Shaping an antibody to fit a DUF1566 domain

How does an antibody cover a greasy patch of protein while satisfying the polar groups scattered through it? That is the problem posed by this site on the DUF1566 domain-containing protein of Parabacteroides leei. Aromatic and aliphatic side chains lie among amides and backbone groups, which need new hydrogen-bond partners when water is displaced. All the structures and binding changes described here are computed predictions, not measurements.

The target sequence: MSIKYQVMRANLGAATNWASAWKACKAYKGEGGNEGDWRLPTQRELLMIWILYPQLIGKGGFTTYSTNYYWSSSEYSANLAWNMLFINGFASSTSKTSSYYVRCIRDL

The starting antibody Fv: VH: EVQLVESGGGLVQPGGSLRLSCAASEFTFSIYSMSWVRQAPGKGLEWVSVILVQGFTKYADSVKGRFTISRDNSKNTLYLQMNSLRAEDTGVYYCARHSQPDLEYWGQGTLVTVSS VL: DIQMTQSPSSLSASVGDRVTITCQASQDIGKFVNWYQQKPGKAPKLLIFDATSLHTGVPSRFSASGSGTDFTFTISSLQPEDIATYYCHQSKKFPTTFGQGTRLEIK

Co-folded model of the target and the binder:
Amino acid sequence: MSIKYQVMRANLGAATNWASAWKACKAYKGEGGNEGDWRLPTQRELLMIWILYPQLIGKGGFTTYSTNYYWSSSEYSANLAWNMLFINGFASSTSKTSSYYVRCIRDL
Amino acid sequence: EVQLVESGGGLVQPGGSLRLSCAASEFTFSIYSMSWVRQAPGKGLEWVSVILVQGFTKYADSVKGRFTISRDNSKNTLYLQMNSLRAEDTGVYYCARHSQPDLEYWGQGTLVTVSS
Amino acid sequence: DIQMTQSPSSLSASVGDRVTITCQASQDIGKFVNWYQQKPGKAPKLLIFDATSLHTGVPSRFSASGSGTDFTFTISSLQPEDIATYYCHQSKKFPTTFGQGTRLEIK
Repeated sequence: MSIKYQVMRANLGAATNWASAWKACKAYKGEGGNEGDWRLPTQRELLMIWILYPQLIGKGGFTTYSTNYYWSSSEYSANLAWNMLFINGFASSTSKTSSYYVRCIRDL
Repeated sequence: EVQLVESGGGLVQPGGSLRLSCAASEFTFSIYSMSWVRQAPGKGLEWVSVILVQGFTKYADSVKGRFTISRDNSKNTLYLQMNSLRAEDTGVYYCARHSQPDLEYWGQGTLVTVSS
Repeated sequence: DIQMTQSPSSLSASVGDRVTITCQASQDIGKFVNWYQQKPGKAPKLLIFDATSLHTGVPSRFSASGSGTDFTFTISSLQPEDIATYYCHQSKKFPTTFGQGTRLEIK
């Protein structure tokens, strides 16, 4: 965001499973991007967005901290992938079949 | 079962330093955020500090600048370096493992007494 | 900072009684409330997380409810082993904060 990434200003649809979260980012065409430009952030990218988020609130349409859980692209095991609770930055490895929100990024 | 064992507490004079350790076992330490929580004698619980999974740290205002939380994932150990200790820092210090975001498992604590 | 105000500070009850403890947050914390039991001389133990969810192995006589700013913790039928101090805890924002505690004794 500061140098390399654009972060979506809103959630991409409803909460969904991990495989669908990947597909949703890949299919997204908004905010000046084309299909294939967008991806799920890694766990570390989600944390970085969380750390920098106070600087984004009230600029470019970013709202206050979400109380929702967000998928990362980071896999832990065959059955588990990382999410993050955005309000406080806590991450957990959780079932890939769980439903969490999606906020894609793209490389600039 | 999850095990957390604190050590390093003791009697120290005001202005002194102590380093607390928390040895973790029976779980994968590196994937959990960890906190220190303290309890003055006969008083309630007070959150002291957290270290998130990726190494980001936060502190209670009462200890900011004096205490440092750290971890060594290769040794399964959480640390709290306490400098410039004051009488009001006296209490039992617990290490605790976060789930998301509650404090799911606690150690038995180590007593720190700051007294002349 | 978010203050958690817990009531009552202490109570005595008989085995079999229904016990209720309340906790009020100084601002909306949604369901980011946890409840801990601390038996005399022991470490705290998580009983309830996410306002209403029982932690693994916690007896069903323990329950909790609430959302936003007002939260309630209940023991439906008090047992002798429930002698403890009970704490509510907000985990929405740093610094995470605890209520003052409720010391529960058996008559």

Binder residues are marked VH or VL, and unmarked residues belong to the target. Numbering runs sequentially along each chain and follows no antibody scheme.

At the outset, the target's Phe90 is surrounded by all three VH binding loops and by VL Phe94. CDR-H2 also reaches the target's helical residues Gln43, Leu47, Trp50 and Ile51, while CDR-L3 meets the loop bearing Ile87 and Asn88. Each variant is made from, and compared with, the best design so far, called the incumbent.

Is VH Ser33→Phe + VL Lys92→Phe a gain, a loss or a wash? A large predicted loss. In the incumbent, VH Ser33 in CDR-H1 rests against Phe90, and VL Lys92 in CDR-L3 against Ile87. The variant has no reliable docking arrangement, so its contacts are unknown. A ring in place of the small serine may crowd Phe90, but the two mutations cannot be judged separately.

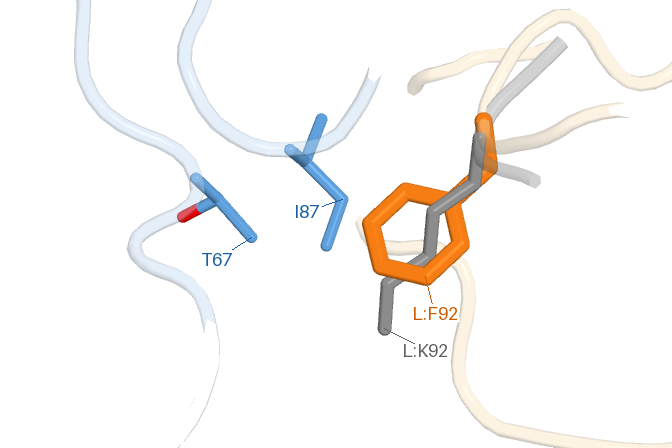
VL Lys92→Phe overlaid on the incumbent's pose, with the old side chain gray, the new one orange, and target Thr67 and Ile87 blue. The close-ups each come from a single predicted structure, whose polar contacts are dashed; a bond that most other predictions lack is treated as absent in the text.

What is the expected affinity change for VH Thr28→Leu + VH Ser33→Gly? A large decrease. Of these CDR-H1 residues, the threonine only grazes Tyr76, while the serine lies against Phe90. After mutation, the antibody cannot be placed with confidence. Glycine removes the serine's side chain and may loosen the loop, although the leucine could share the blame.

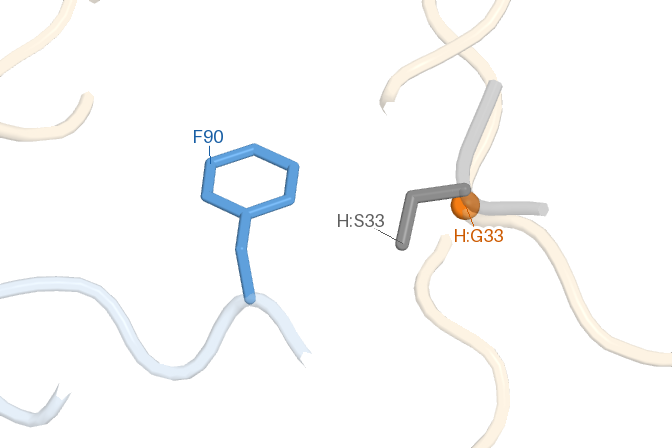
VH Ser33→Gly beside target Phe90, overlaid on the incumbent's pose.

Would VH Ser99→Ala + VL Phe94→Arg strengthen the grip on the target? No, the predicted grip is far weaker. VH Ser99 in CDR-H3 only brushes Phe90, whereas VL Phe94 in CDR-L3 sits against both Asn88 and Phe90. No dependable complex emerges for the variant. Putting a charge where that ring lies seems the likelier cause, though this pair does not isolate it.

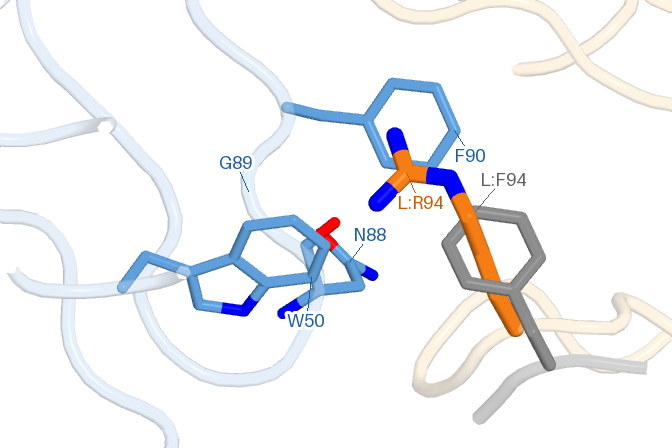
VL Phe94→Arg overlaid on the incumbent's pose, near target Trp50, Asn88, Gly89 and Phe90.

Assume VL Lys92→Met is introduced. Is binding predicted to drop? No, it is predicted to rise, and this variant becomes the incumbent. Both side chains lie against Ile87, but methionine offers similar reach without a charge, which probably suits that hydrocarbon neighbour better. Elsewhere, VH Gln54 gains a hydrogen bond to the backbone of Gly89, so the benefit may not be wholly local.

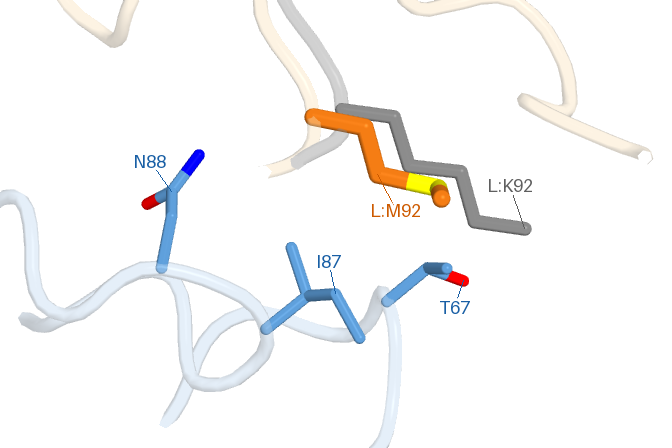
VL Lys92→Met with target Thr67, Ile87 and Asn88.

Does VH His98→Tyr + VL Phe94→Leu come out ahead, behind or level? Far behind, by prediction. VH His98 in CDR-H3 and VL Phe94 both help enclose Phe90, and with both replaced the binding geometry is uncertain. Tyrosine may be too large on one side, or leucine a poor substitute for a flat ring on the other.

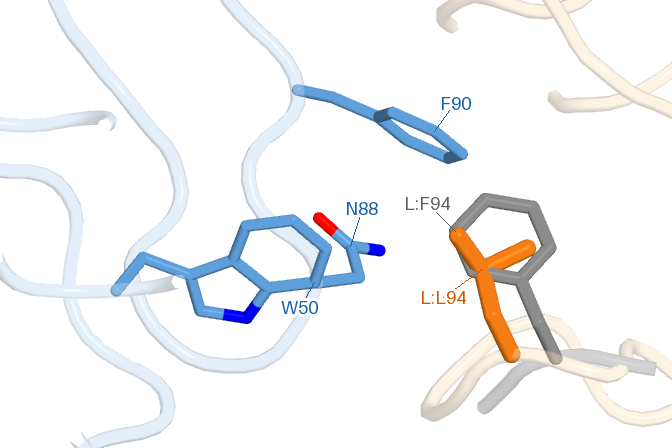
VL Phe94→Leu with target Trp50, Asn88 and Phe90.

How is affinity expected to change with VH Leu52→Tyr? It falls sharply. The CDR-H2 leucine contacts Phe90. Tyrosine keeps that contact, reaches Trp50 and Gly89, and hydrogen-bonds to the backbone of Asn88. However, VH Gln54 leaves Gln43, and VH Gln100 loses its hydrogen bond to Asn83 and its contact with Leu85. The larger ring appears to make local contacts at the expense of the wider fit.

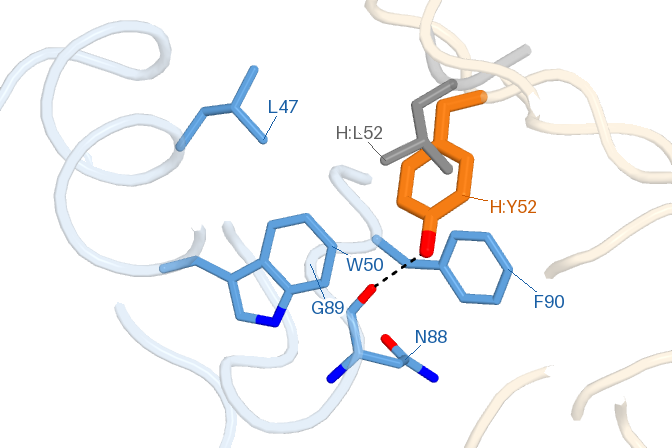
VH Leu52→Tyr among target Leu47, Trp50, Asn88, Gly89 and Phe90.

Would VH Pro101→Met tighten the antibody's hold? No, the modelled hold weakens. This CDR-H3 proline rests on Leu85 and Phe90, and methionine keeps both while adding Asn88. VH Val53 also picks up Ala91, and VH Gln100 gains contact with Thr94 and a hydrogen bond to Ser92. In exchange, VH Val50 loses Phe90, VH Gln54 loses Gln43 and VH Phe56 loses Trp50. Replacing a compact, rigid residue may shift the antibody enough to unseat part of CDR-H2.

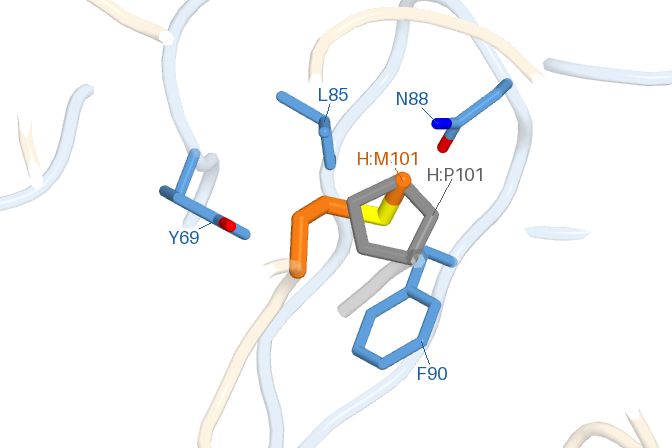
VH Pro101→Met with target Tyr69, Leu85, Asn88 and Phe90.

Suppose VH Ser99→Glu is made. Is binding predicted to fall? Yes, it is. The serine's faint contact with Phe90 gives way to a faint one between glutamate and the target's Ser92. A carboxylate is costly to take out of water, and this one finds no evident partner, which may explain a loss that the contacts alone do not.

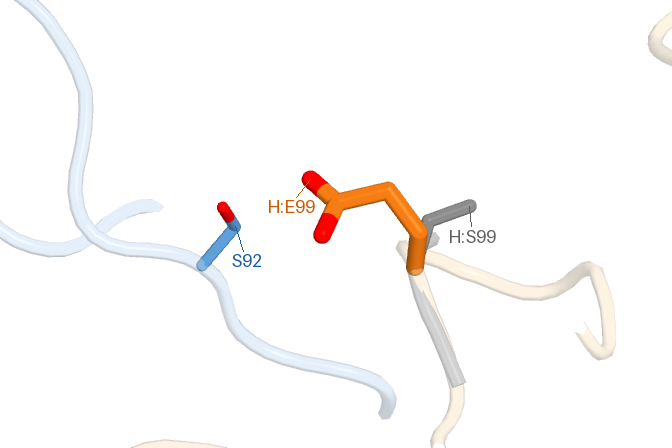
VH Ser99→Glu beside target Ser92.

Gain, loss or wash for VH Ser33→Met? A heavy computed loss. Serine fits against Phe90, but the methionine variant finds no convincing position on the target. This mutation stands alone and suggests that there is little spare room here. Since the glycine-containing pair also fares badly, simply being small may not be enough.

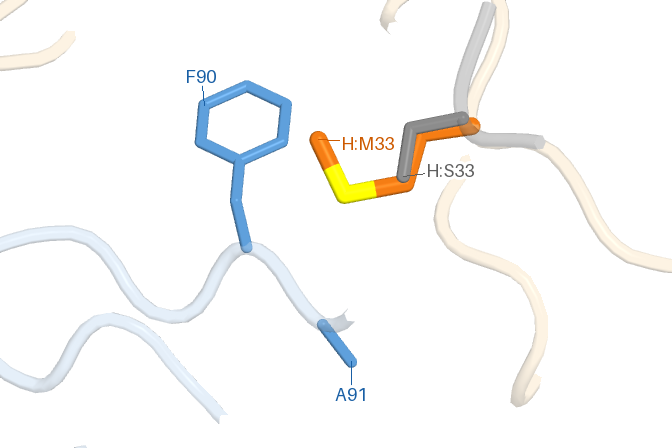
VH Ser33→Met overlaid on the incumbent's pose, with target Phe90 and Ala91.

What affinity change is expected from VL Lys93→Leu + VL Phe94→Tyr? An increase, and both mutations join VL Met92 in the incumbent. The lysine has no consistent target contact, whereas leucine settles against Ile87. Tyrosine preserves the ring's contacts with Asn88 and Phe90, adds Trp50, and hydrogen-bonds to the backbone of Asn88. Meanwhile VH Leu52 gains Gly89, and VL Phe32 loses Ile87. Nonpolar cover and the added hydrogen bond both plausibly help, but neither mutation can take the credit alone.

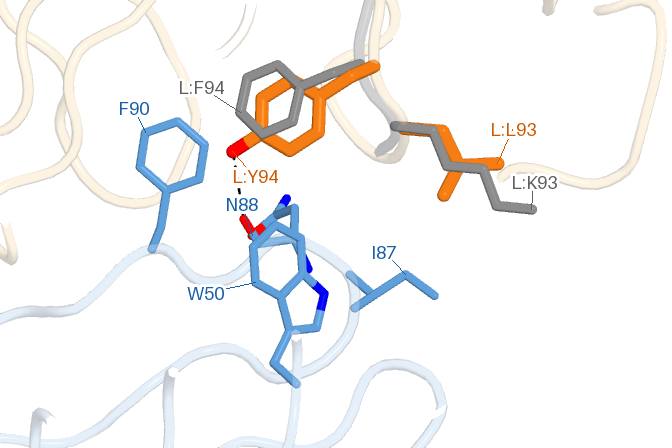
VL Lys93→Leu + VL Phe94→Tyr with target Trp50, Ile87, Asn88 and Phe90.

Would VH Val50→Ala + VL Ser91→Asn give a firmer grip? No, a much weaker one is predicted. The CDR-H2 valine borders Phe90, and the CDR-L3 serine hydrogen-bonds through its own backbone to Asn88. The variant's placement is too uncertain to interpret. Alanine could leave a gap beside Phe90, and asparagine could disturb its loop.

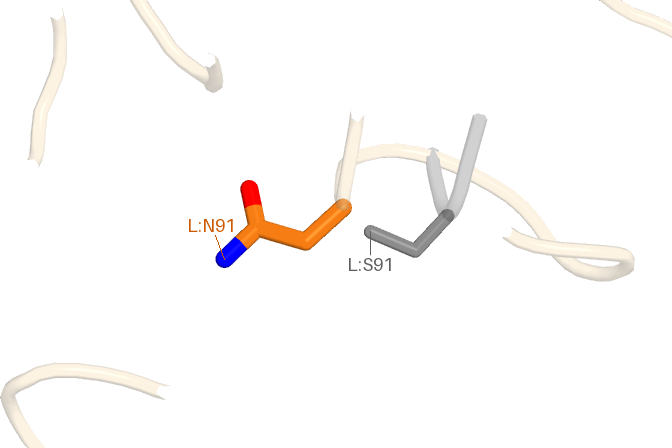
VL Ser91→Asn, with no target residue near enough to draw.

If VH Glu104→Asp is introduced, is binding predicted to drop? No, it is predicted to stay about level, and the incumbent is kept. Neither side chain at this CDR-H3 position makes lasting contact with the target. Shortening it while keeping the charge presumably changes little at the interface.

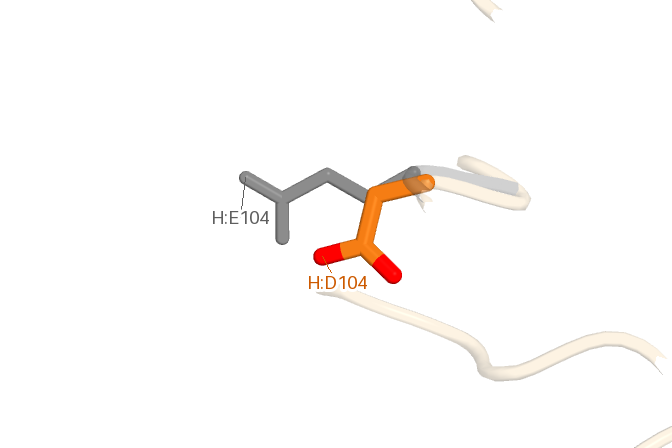
VH Glu104→Asp, with no target residue within drawing range.

Is VH Leu52→Phe a step up, a step down or neither? A large step down in predicted binding. Leucine now sits against Gly89 and Phe90, whereas phenylalanine only skims them and Asn88. VH Gln100 gains a hydrogen bond to Ser92 but loses those to Asn83 and the Phe90 backbone, along with its Leu85 contact. Tyrosine here also disrupts VH Gln100, which points to the bulk and shape of the ring as the shared problem.

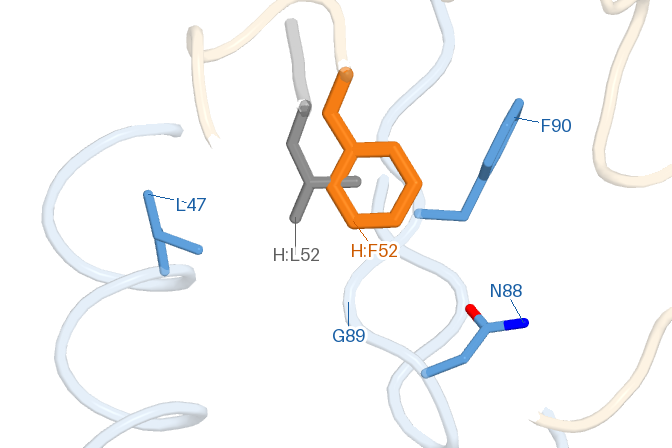
VH Leu52→Phe with target Leu47, Asn88, Gly89 and Phe90.

What is VL Ser91→Asn alone expected to do to affinity? Reduce it greatly. The incumbent's hydrogen bond to Asn88 uses the serine's backbone, which might make its side chain seem replaceable, yet asparagine leaves no trustworthy bound structure. Serine may help hold that backbone in position. This mutation is enough to account for the earlier loss with VH Val50→Ala, leaving the alanine's own effect unknown.

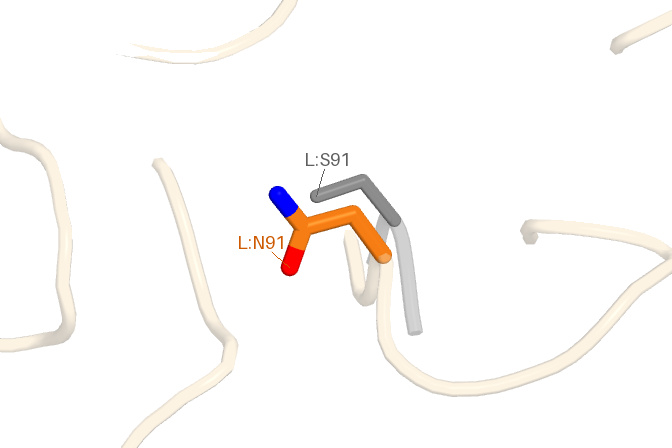
VL Ser91→Asn in close-up, with no target residue close enough to show.

Would VL Tyr94→Arg strengthen binding? No, it is predicted to weaken it severely. Tyrosine lies against Trp50, Asn88 and Phe90 and bonds to the Asn88 backbone, while the arginine variant has no well-defined fit. This time arginine is tested by itself, supporting the inference that a flexible, charged chain cannot stand in for the ring.

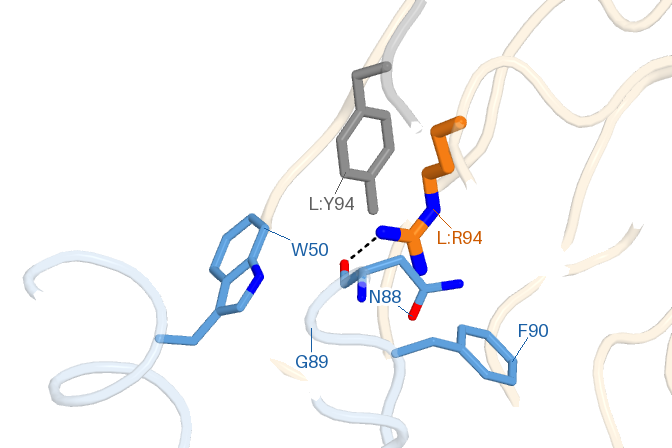
VL Tyr94→Arg with target Trp50, Asn88, Gly89 and Phe90.

Assume VH Ile31→Trp is made. Is binding predicted to decline? Yes. The CDR-H1 isoleucine touches both Tyr76 and Trp82, but tryptophan retains only Tyr76. A compact, branched side chain seems to fit this aromatic pair better than another broad ring does.

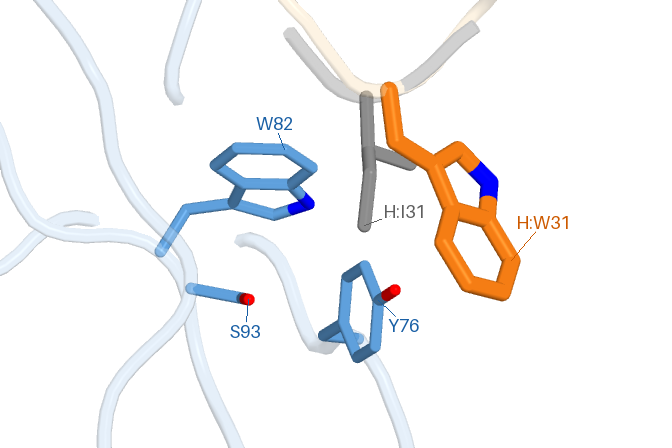
VH Ile31→Trp with target Tyr76, Trp82 and Ser93.

Does VH Val53→Asp help, hurt or make no difference? It hurts predicted binding badly. The CDR-H2 valine leans on Trp82, and with aspartate the complex cannot be modelled reliably. The likely cost is trading a nonpolar contact for a negative charge pressed against an aromatic ring.

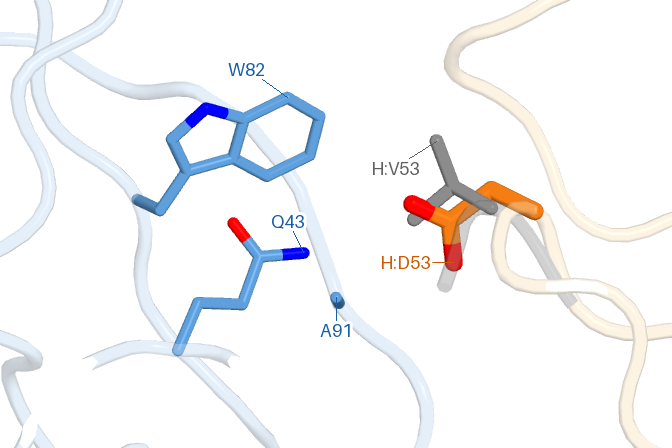
VH Val53→Asp with target Gln43, Trp82 and Ala91.

What is the expected affinity change for VL Thr96→Leu? An increase, making this variant the incumbent. The CDR-L3 threonine has no persistent target contact, and leucine only just reaches Phe90. So light a touch does not fully explain the gain. Leucine may make the surroundings of Phe90 less polar or support the neighbouring loops.

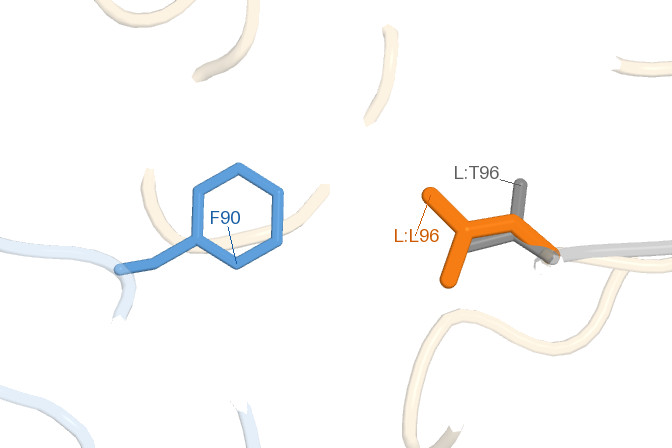
VL Thr96→Leu beside target Phe90.

The best design overall carries VL Lys92→Met + VL Lys93→Leu + VL Phe94→Tyr + VL Thr96→Leu, all in CDR-L3, with VH unchanged. It is predicted to bind far better than the starting antibody, and its interface is modelled with confidence.

The final design: VH: EVQLVESGGGLVQPGGSLRLSCAASEFTFSIYSMSWVRQAPGKGLEWVSVILVQGFTKYADSVKGRFTISRDNSKNTLYLQMNSLRAEDTGVYYCARHSQPDLEYWGQGTLVTVSS VL: DIQMTQSPSSLSASVGDRVTITCQASQDIGKFVNWYQQKPGKAPKLLIFDATSLHTGVPSRFSASGSGTDFTFTISSLQPEDIATYYCHQSMLYPLTFGQGTRLEIK

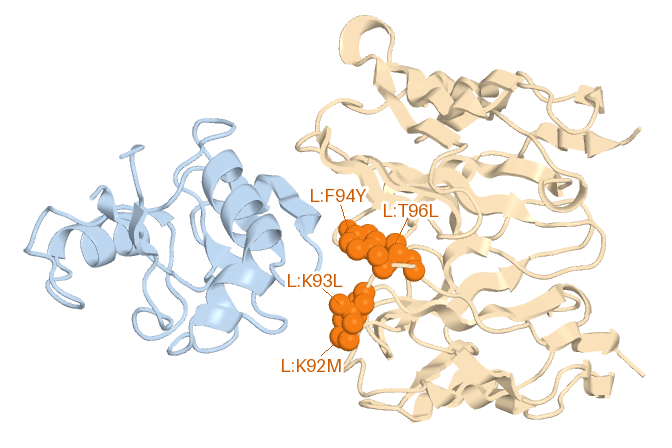
The whole final complex, with the target pale blue, the binder pale orange and the side chains that differ from the start as orange spheres.

What, then, does this target want from a binder? The predictions favor a close enclosure of its Phe90 by VH Ser33, VH Val50, VH Leu52, VH His98, VH Gln100, VH Pro101 and VL Tyr94. Among the side chains tried, they prefer a small serine at VH 33, an aliphatic residue at VH 52, a rigid proline at VH 101 and an aromatic ring at VL 94.

Around that centre, they favor nonpolar cover: VL Met92 and VL Leu93 on Ile87, VH Ile31 and VH Val53 on Trp82, VH Phe56 on Trp50 and Ile51, and VL Leu96 at the edge of Phe90. The target's polar groups find neutral partners. VH Gln100 bonds to Asn83 and the Phe90 backbone, and VH Gln54 to the Gly89 backbone. Asn88 is held by the backbones of VL Ser91 and VL Met92, while VL Tyr94 bonds to its backbone.

The predictions argue against aromatic rings at VH 52, tryptophan at VH 31, and methionine at VH 33 or VH 101. They also disfavor acidic residues at VH 53 or VH 99, arginine at VL 94 and asparagine at VL 91. A new contact appears worthwhile only when the rest of the interface stays largely in place.